Engineer: The target is an mRNA interferase toxin of the RelE/StbE family, part of a type II toxin-antitoxin system, listed from Nephila pilipes. The sequence may cover just one domain.

Target sequence: MVLALHFATKRVRQSLHDFPVRIQRKFEDSLSLLRIDPFAGKRLTGKLAGYWSMRVTHSCRILYTFDSETLCVHRMAYHKRAYQ

Our binder is an antibody Fv, numbered sequentially along each chain.

Starting sequences: VH: EVQLQESGPSLVKPSQTLSLTCSVTGDSIANDYWSWIRKFPGNKLEYMGYILPTGSTSYHPSLKSRISITRDTSKNQHYLQLSSVTTEDTATYYCANLSLIYWGEGTLVTVSA VL: DIVLTQSPATLSVTPGDSVSLSCRASQSVDKSLHWYQQKSHESPRLLIKYASTRLSGIPSRFSGSGSGTDFTLSINSVETEDFGMYFCQQYSGGLFTFGGGTKLEIK

Co-folded model of the target and the binder:
Amino acid sequence: MVLALHFATKRVRQSLHDFPVRIQRKFEDSLSLLRIDPFAGKRLTGKLAGYWSMRVTHSCRILYTFDSETLCVHRMAYHKRAYQ
Amino acid sequence: EVQLQESGPSLVKPSQTLSLTCSVTGDSIANDYWSWIRKFPGNKLEYMGYILPTGSTSYHPSLKSRISITRDTSKNQHYLQLSSVTTEDTATYYCANLSLIYWGEGTLVTVSA
Amino acid sequence: DIVLTQSPATLSVTPGDSVSLSCRASQSVDKSLHWYQQKSHESPRLLIKYASTRLSGIPSRFSGSGSGTDFTLSINSVETEDFGMYFCQQYSGGLFTFGGGTKLEIK
């Protein structure tokens, strides 16, 4: 009962390596938990309706979608502009 | 099929450390997520914490100063340690996978002088 | 912290009755709400995942509904093997939380 993990593009998958190793581990931990319960994130609205967001750290987010079989990662990113 | 079995002492004195082992058969724990849960007298369940494949842990806030969950993938085992126990820690202790589909049989631990 | 409140604490019924068990979350959990059964001397068993998805092998008399804060587990025509404890559970913020449970007992 664990969702298959997919990345929307090769660039999204590779973007994990843009982060420090400690942060990469936090993304990996968050993805492990989302594969078990994708409803644990925050459902988005407006132009991003249908997408979900998971806070990885206070400054890092996962943007994702899912169905009954798969979890699809669309973005892993800092939100540091919003905190500056 | 995955099977989990708890083991450890059934009686622990106040102020001591409660130590339990979960042995897993039918699959390797290297790729798995492991949880500890306890059921108090009165049928209340408390999720104690988990360990992820990365080694990262998360613990119930009320236990965070006293709890440690560790693993040994070569023995296909994971462990619970709960320090400074009191009679309020008397419960049936279960190990389970993170999704809570596979559970051990549970082991009653009594904390008594 | 999210608190799950289950009601009633005890349901006394006769086999063949249909019942509903309530679970309320202190804040929205969307569909991150799961139902477990624990019979005497057994380990908990997952019945319903994501508020309404029944696991394979679970009898069709069990169904779940709800989203957000109010959730219901329904048992249509209770059988003798159904007596025991029922728990709801959710995940948020790195913590799995159980409700206080409902005891389903024979009248």
């Amino acid at each position: 009962m664990v969702l298959a993990l997919h990345f929307a593009t090769k660039r999204v998958r590779q973007s994990l390596h843009d982060f420090p190793v400690r942060i990469q581990r936090k993304f990996e931990d968050s993805l492990s938990l989302l594969r078990i319960d994708p409803f644990a994130g925050k459902r988005l609205t407006g132009k991003l309706a249908g997408y979900w967001s998971m806070r990885v750290t206070h400054s890092c987010r996962i943007l994702y979608t899912f169905d009954s079989e798969t979890l699809c990662v669309h973005r892993m990113a800092y939100h540091k502009r919003a905190y500056q | 099929e995955v099977q989990l079995q708890e083991s450890g002492p059934s009686l622990v004195k106040p102020s001591q450390t409660l130590s339990l082992t979960c042995s897993v058969t039918g699959d390797s724990i290297a790729n798995d997520y492991w949880s500890w849960i306890r059921k108090f007298p009165g049928n209340k369940l408390e999720y104690m914490g988990y360990i992820l494949p990365t080694g990262s842990t998360s613990y119930h806030p009320s236990l965070k100063s006293r709890i440690s969950i560790t693993r040994d993938t070569s023995k296909n085992q994971h462990y619970l340690q709960l320090s400074s126990v009191t009679t309020e820690d008397t419960a049936t202790y279960y190990c389970a996978n993170l999704s809570l589909i596979y559970w051990g049989e549970g082991t009653l631990v009594t904390v008594s002088a | 912290d999210i608190v799950l409140t289950q009601s009633p604490a005890t349901l006394s019924v006769t086999p063949g009755d249909s019942v509903s068990l309530s679970c309320r979350a202190s804040q929205s959990v969307d569909k991150s709400l799961h139902w477990y059964q624990q019979k005497s001397h057994e380990s908990p068993r997952l019945l319903i995942k994501y508020a309404s998805t029944r696991l394979s092998g679970i009898p069709s008399r069990f169904s779940g509904s709800g989203s957000g804060t109010d959730f219901t587990l329904s048992i249509n025509s209770v059988e003798t093997e159904d007596f025991g404890m029922y728990f709801c559970q959710q995940y948020s913020g790195g913590l799995f939380t159980f409700g206080g449970g409902t005891k389903l007992e024979i009248k």

What does the site look like?

Analyst: It is mostly helical. The heavy chain meets the target stretch from Arg25 to Ile36, while the light chain covers Asp37, Pro38 and Phe39 and reaches Arg43 and Trp52. All structures and outcomes here are computed, not measured.

Engineer: What does light-chain K31D do, in CDR-L1?

Analyst: It is expected to reduce affinity sharply. Lys31 lies against the target's Phe39, and the variant cannot be placed reliably. Aspartate lacks lysine's long hydrocarbon stem and may also be repelled by the target's Asp37.

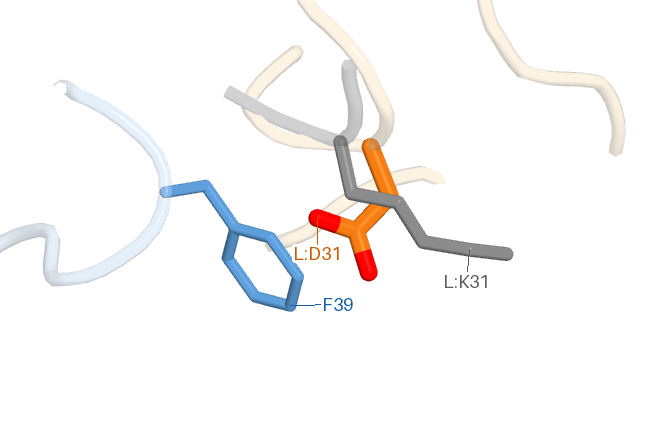
Light-chain K31D overlaid on the earlier pose near target Phe39, with the old side chain gray, the new one orange and target residues blue. Here and below, any dashes link polar atoms that lie close in one sampled model; the description keeps to bonds found in a majority of the models.

Engineer: And heavy-chain Y33K, in CDR-H1?

Analyst: Computed binding drops steeply. Tyr33 rests on the target's Ser32 and Ile36, and with lysine no dependable arrangement emerges. A charge may be poorly tolerated beside that isoleucine.

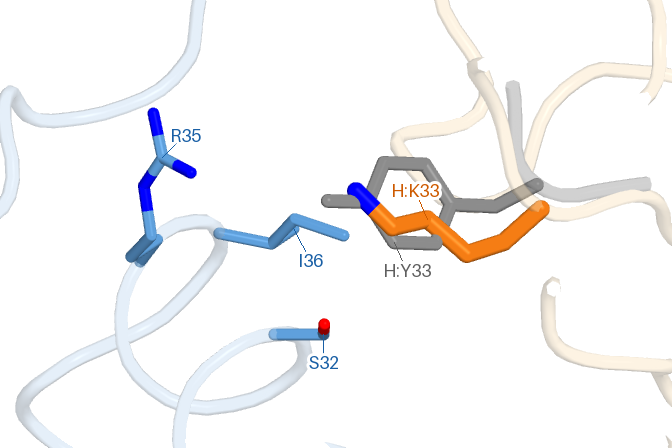
Heavy-chain Y33K with target Ser32, Arg35 and Ile36.

Engineer: How does light-chain Y50E fare, in CDR-L2?

Analyst: It is predicted to destabilize the complex severely. Tyr50 hydrogen-bonds to the target's Ile36 backbone and covers Asp37, Pro38 and Phe39. The variant's placement is uncertain, plausibly because glutamate removes the ring and brings a like charge toward Asp37.

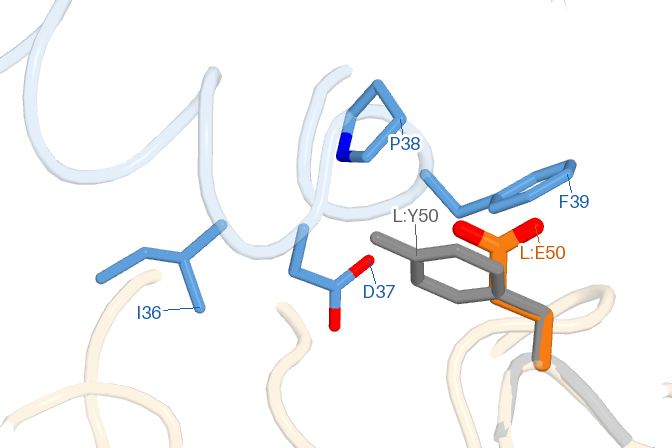
Light-chain Y50E overlaid on the earlier pose, with target Ile36 through Phe39.

Engineer: What about heavy-chain L98F, in CDR-H3?

Analyst: That is expected to hurt badly. Leu98 makes hydrophobic contact with the target's Ile36, whereas phenylalanine yields no trustworthy complex. The rigid, larger ring may not fit.

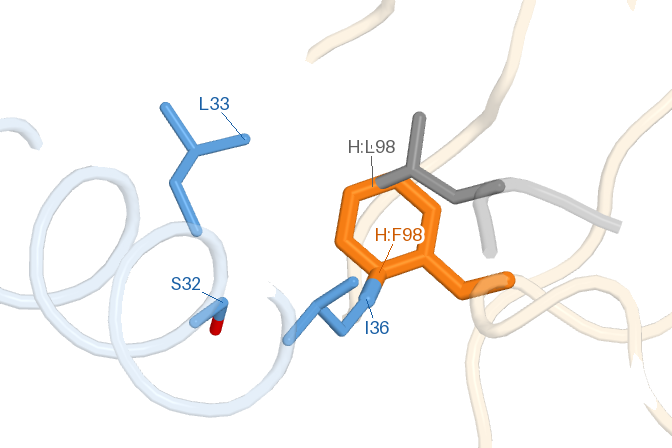
Heavy-chain L98F with target Ser32, Leu33 and Ile36.

Engineer: Heavy-chain S56Q, in CDR-H2?

Analyst: Computed binding goes far down. Ser56 hydrogen-bonds to the target's Arg25 and Asp29, and the variant's binding mode is unresolved. Glutamine also forms hydrogen bonds, but is probably too long for this spacing.

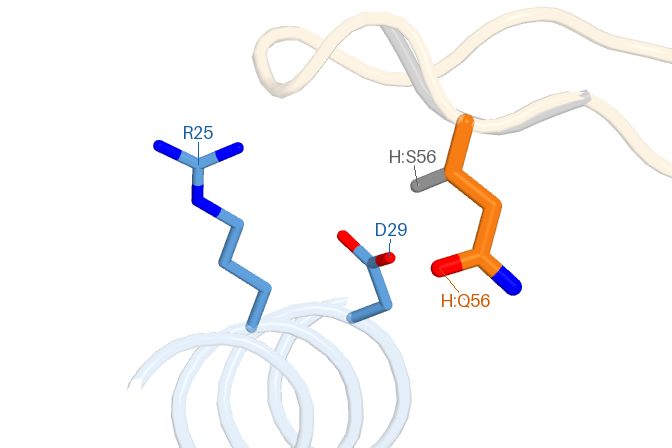
Heavy-chain S56Q with target Arg25 and Asp29.

Engineer: What happens with light-chain D30G, in CDR-L1?

Analyst: The mutation is expected to reduce affinity. Asp30 forms a salt bridge with the target's Arg43 and touches Trp52, while glycine holds no lasting contact. Light-chain Lys31 and Ser32 also lose Phe39, and His34 loses its hydrogen bond to Asp37, suggesting that Asp30 steadies the loop.

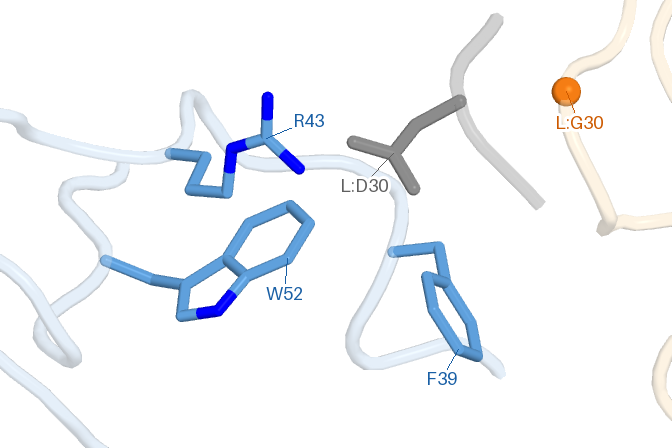
Light-chain D30G with target Phe39, Arg43 and Trp52.

Engineer: And heavy-chain L52A, in CDR-H2?

Analyst: A large destabilization of the complex is predicted. Leu52 sits against the target's Asp29, and with alanine the antibody finds no convincing position. The missing bulk may leave a gap against the helix.

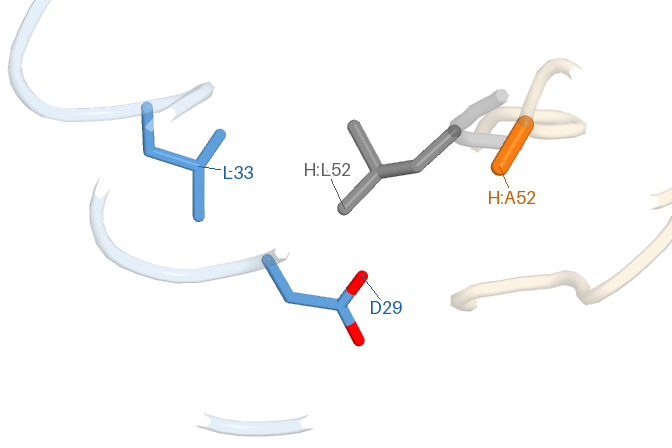
Heavy-chain L52A overlaid on the earlier pose, with target Asp29 and Leu33.

Engineer: What does light-chain S32N do, in CDR-L1?

Analyst: It is expected to hurt greatly. Ser32 hydrogen-bonds to the target's Asp37 while nestling against Phe39. The variant has no reliable orientation, perhaps because an amide crowds a space suited to a hydroxyl.

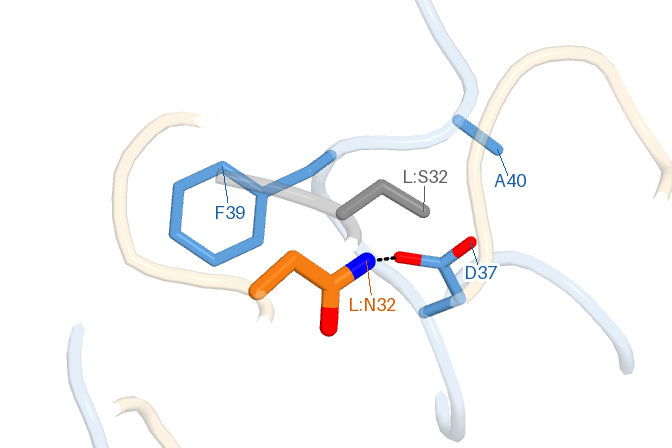
Light-chain S32N with target Asp37, Phe39 and Ala40.

Engineer: How about light-chain Y50N?

Analyst: Computed binding goes down. Asparagine hydrogen-bonds to the target's Asp37 and still touches Phe39, but gives up Pro38 and the Ile36 backbone bond. Heavy-chain Ser56 also loses its bond to Arg25. One new polar contact apparently cannot replace the ring's coverage.

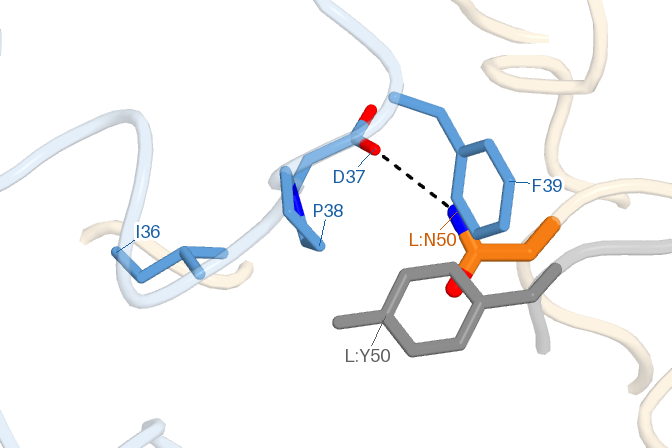
Light-chain Y50N with target Ile36 through Phe39.

Engineer: And light-chain D30S?

Analyst: It is predicted to destabilize the complex. Serine only grazes the target's Phe39 and Trp52, the Arg43 salt bridge disappears, and light-chain His34 again loses its bond to Asp37. Together with glycine, this points to a need for the carboxylate.

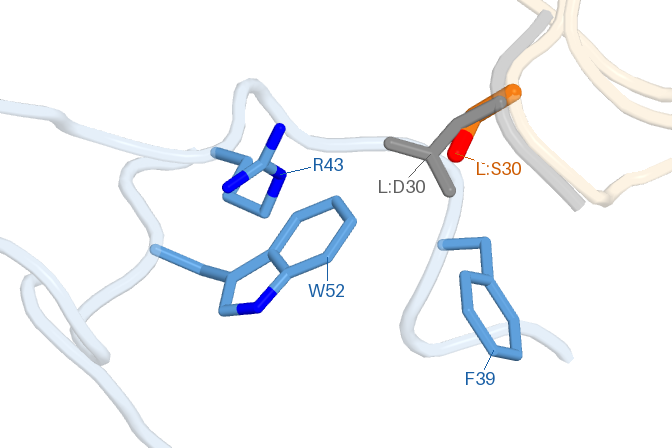
Light-chain D30S with target Phe39, Arg43 and Trp52.

Engineer: What about light-chain H34Y, in CDR-L1?

Analyst: This is expected to enhance affinity, and the variant becomes the current lead. Like histidine, tyrosine hydrogen-bonds to the target's Asp37, but it also presses against that residue. The longer side chain probably fills the space more snugly.

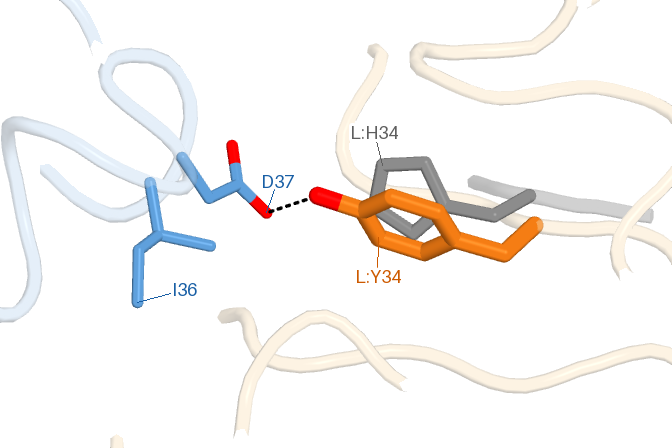
Light-chain H34Y with target Ile36 and Asp37.

Engineer: On that background, what does light-chain Y91K do, in CDR-L3?

Analyst: Computed binding goes up, so the current lead now carries H34Y/Y91K. Tyr91, which originally touched the target's Leu33 and Ala40, lies against Asp37 after H34Y, and lysine does the same. The contacts alone don't explain the gain. Attraction between opposite charges is plausible, although no salt bridge is modelled.

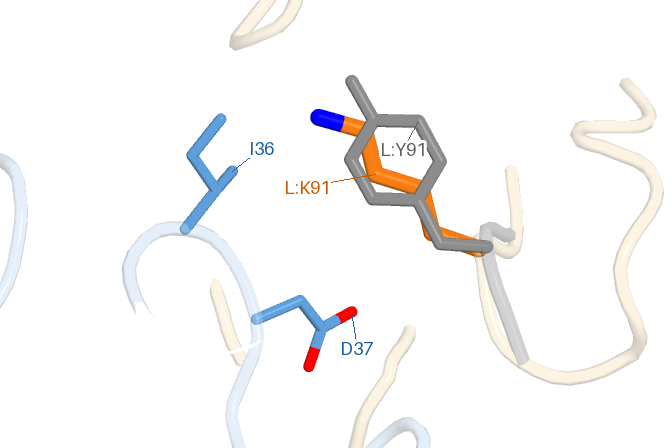
Light-chain Y91K with target Ile36 and Asp37.

Engineer: And light-chain K91D?

Analyst: It is expected to reduce affinity drastically, so Lys91 stays. Lysine contacts the target's Asp37, while aspartate leaves the complex ill-defined. Repulsion would fit the order here, with positive ahead of neutral and negative far behind.

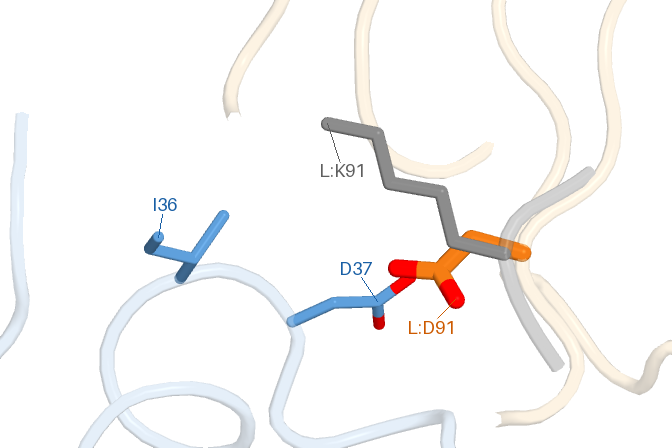
Light-chain K91D overlaid on the earlier pose, with target Ile36 and Asp37.

Engineer: How does heavy-chain Y33S fare?

Analyst: It is expected to help, and joins the current lead. Serine gives up tyrosine's contacts with the target's Ser32 and Ile36 and makes no persistent ones itself. However, heavy-chain Ser99 regains a contact with Ile36 that it had at the start. Removing bulk may let CDR-H3 settle closer, which also suggests that lysine's problem was its charge or length rather than loss of the ring.

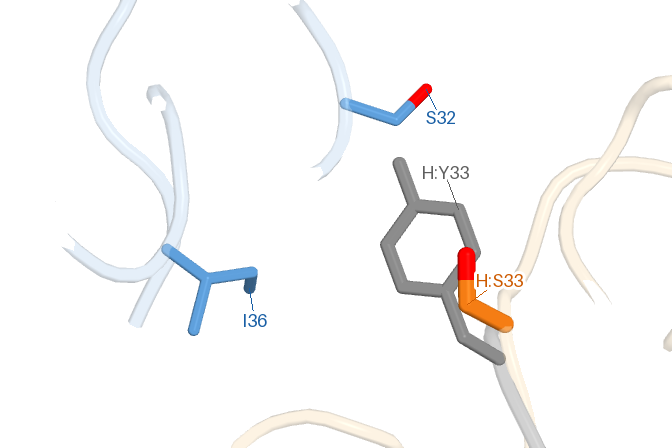
Heavy-chain Y33S with target Ser32 and Ile36.

Engineer: What about light-chain Y50M?

Analyst: Computed binding falls relative to the current lead. Methionine keeps the target's Pro38 and Phe39 but loses Asp37 and the Ile36 backbone bond, and heavy-chain Ser99 comes away from Ile36. Hydrophobic contact alone seems insufficient.

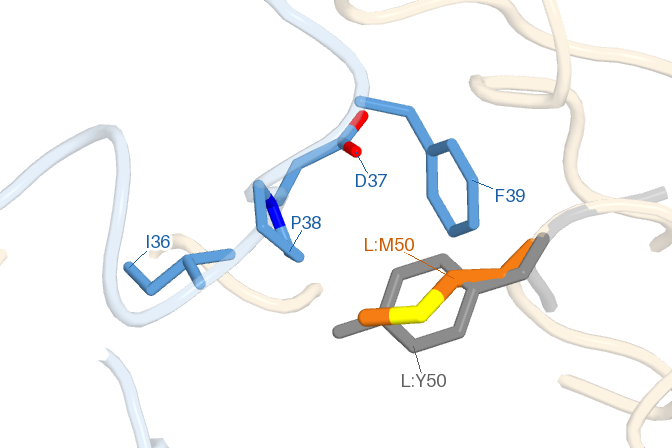
Light-chain Y50M with target Ile36 through Phe39.

Engineer: And light-chain Y50W?

Analyst: Predicted affinity is essentially unchanged, so Tyr50 stays. Tryptophan preserves the bond to the target's Ile36 backbone and the contacts with Pro38 and Phe39, trading Asp37 for Leu3. Both residues pair an aromatic surface with a hydrogen-bond donor, which likely explains the tie.

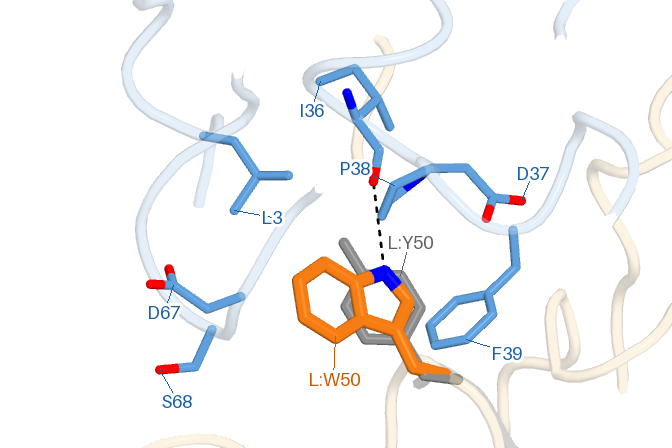
Light-chain Y50W with target Leu3, Ile36 through Phe39, Asp67 and Ser68.

Engineer: Which design comes out best overall?

Analyst: The one with light-chain H34Y/Y91K and heavy-chain Y33S. Its computed binding is far better than at the start, and its interface is predicted with confidence.

Final sequences: VH: EVQLQESGPSLVKPSQTLSLTCSVTGDSIANDSWSWIRKFPGNKLEYMGYILPTGSTSYHPSLKSRISITRDTSKNQHYLQLSSVTTEDTATYYCANLSLIYWGEGTLVTVSA VL: DIVLTQSPATLSVTPGDSVSLSCRASQSVDKSLYWYQQKSHESPRLLIKYASTRLSGIPSRFSGSGSGTDFTLSINSVETEDFGMYFCQQKSGGLFTFGGGTKLEIK

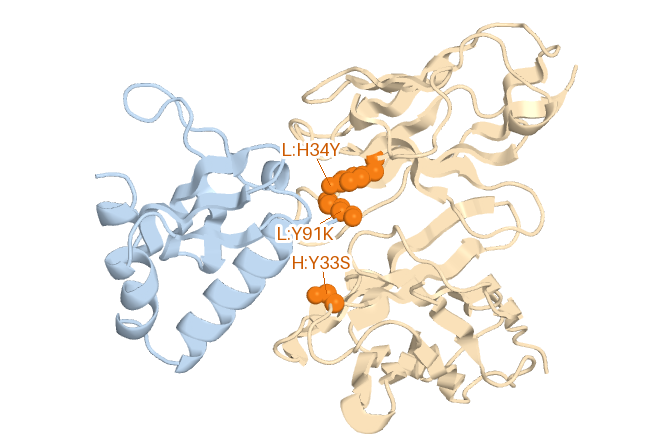
The final complex, with the target pale blue, the binder pale orange and side chains differing from the start as orange spheres.

Engineer: So what does this target want from a binder?

Analyst: Around the target's Asp37, the predictions favor a small hydroxyl at light-chain 32, tyrosine at 34 and lysine at 91. Light-chain 50 does best with an aromatic donor that reaches the Ile36 backbone and covers Pro38 and Phe39. Light-chain Lys31 suits Phe39, and Asp30 supplies the negative partner for Arg43.

On the heavy chain, they favor Leu98 and Ser99 against the target's Ile36, with a small, neutral residue at 33. Leu52 provides bulk against Asp29, and the short Ser56 bonds to both Arg25 and Asp29. Heavy-chain Thr54 shares those partners and Tyr50 contacts Leu33, though neither is varied here.

The predictions argue against acids at light-chain 31, 50 and 91, lysine at heavy-chain 33, and trimming light-chain Asp30 or heavy-chain Leu52. They also disfavor larger side chains at light-chain 32 and heavy-chain 56 and 98, where the fit appears tight.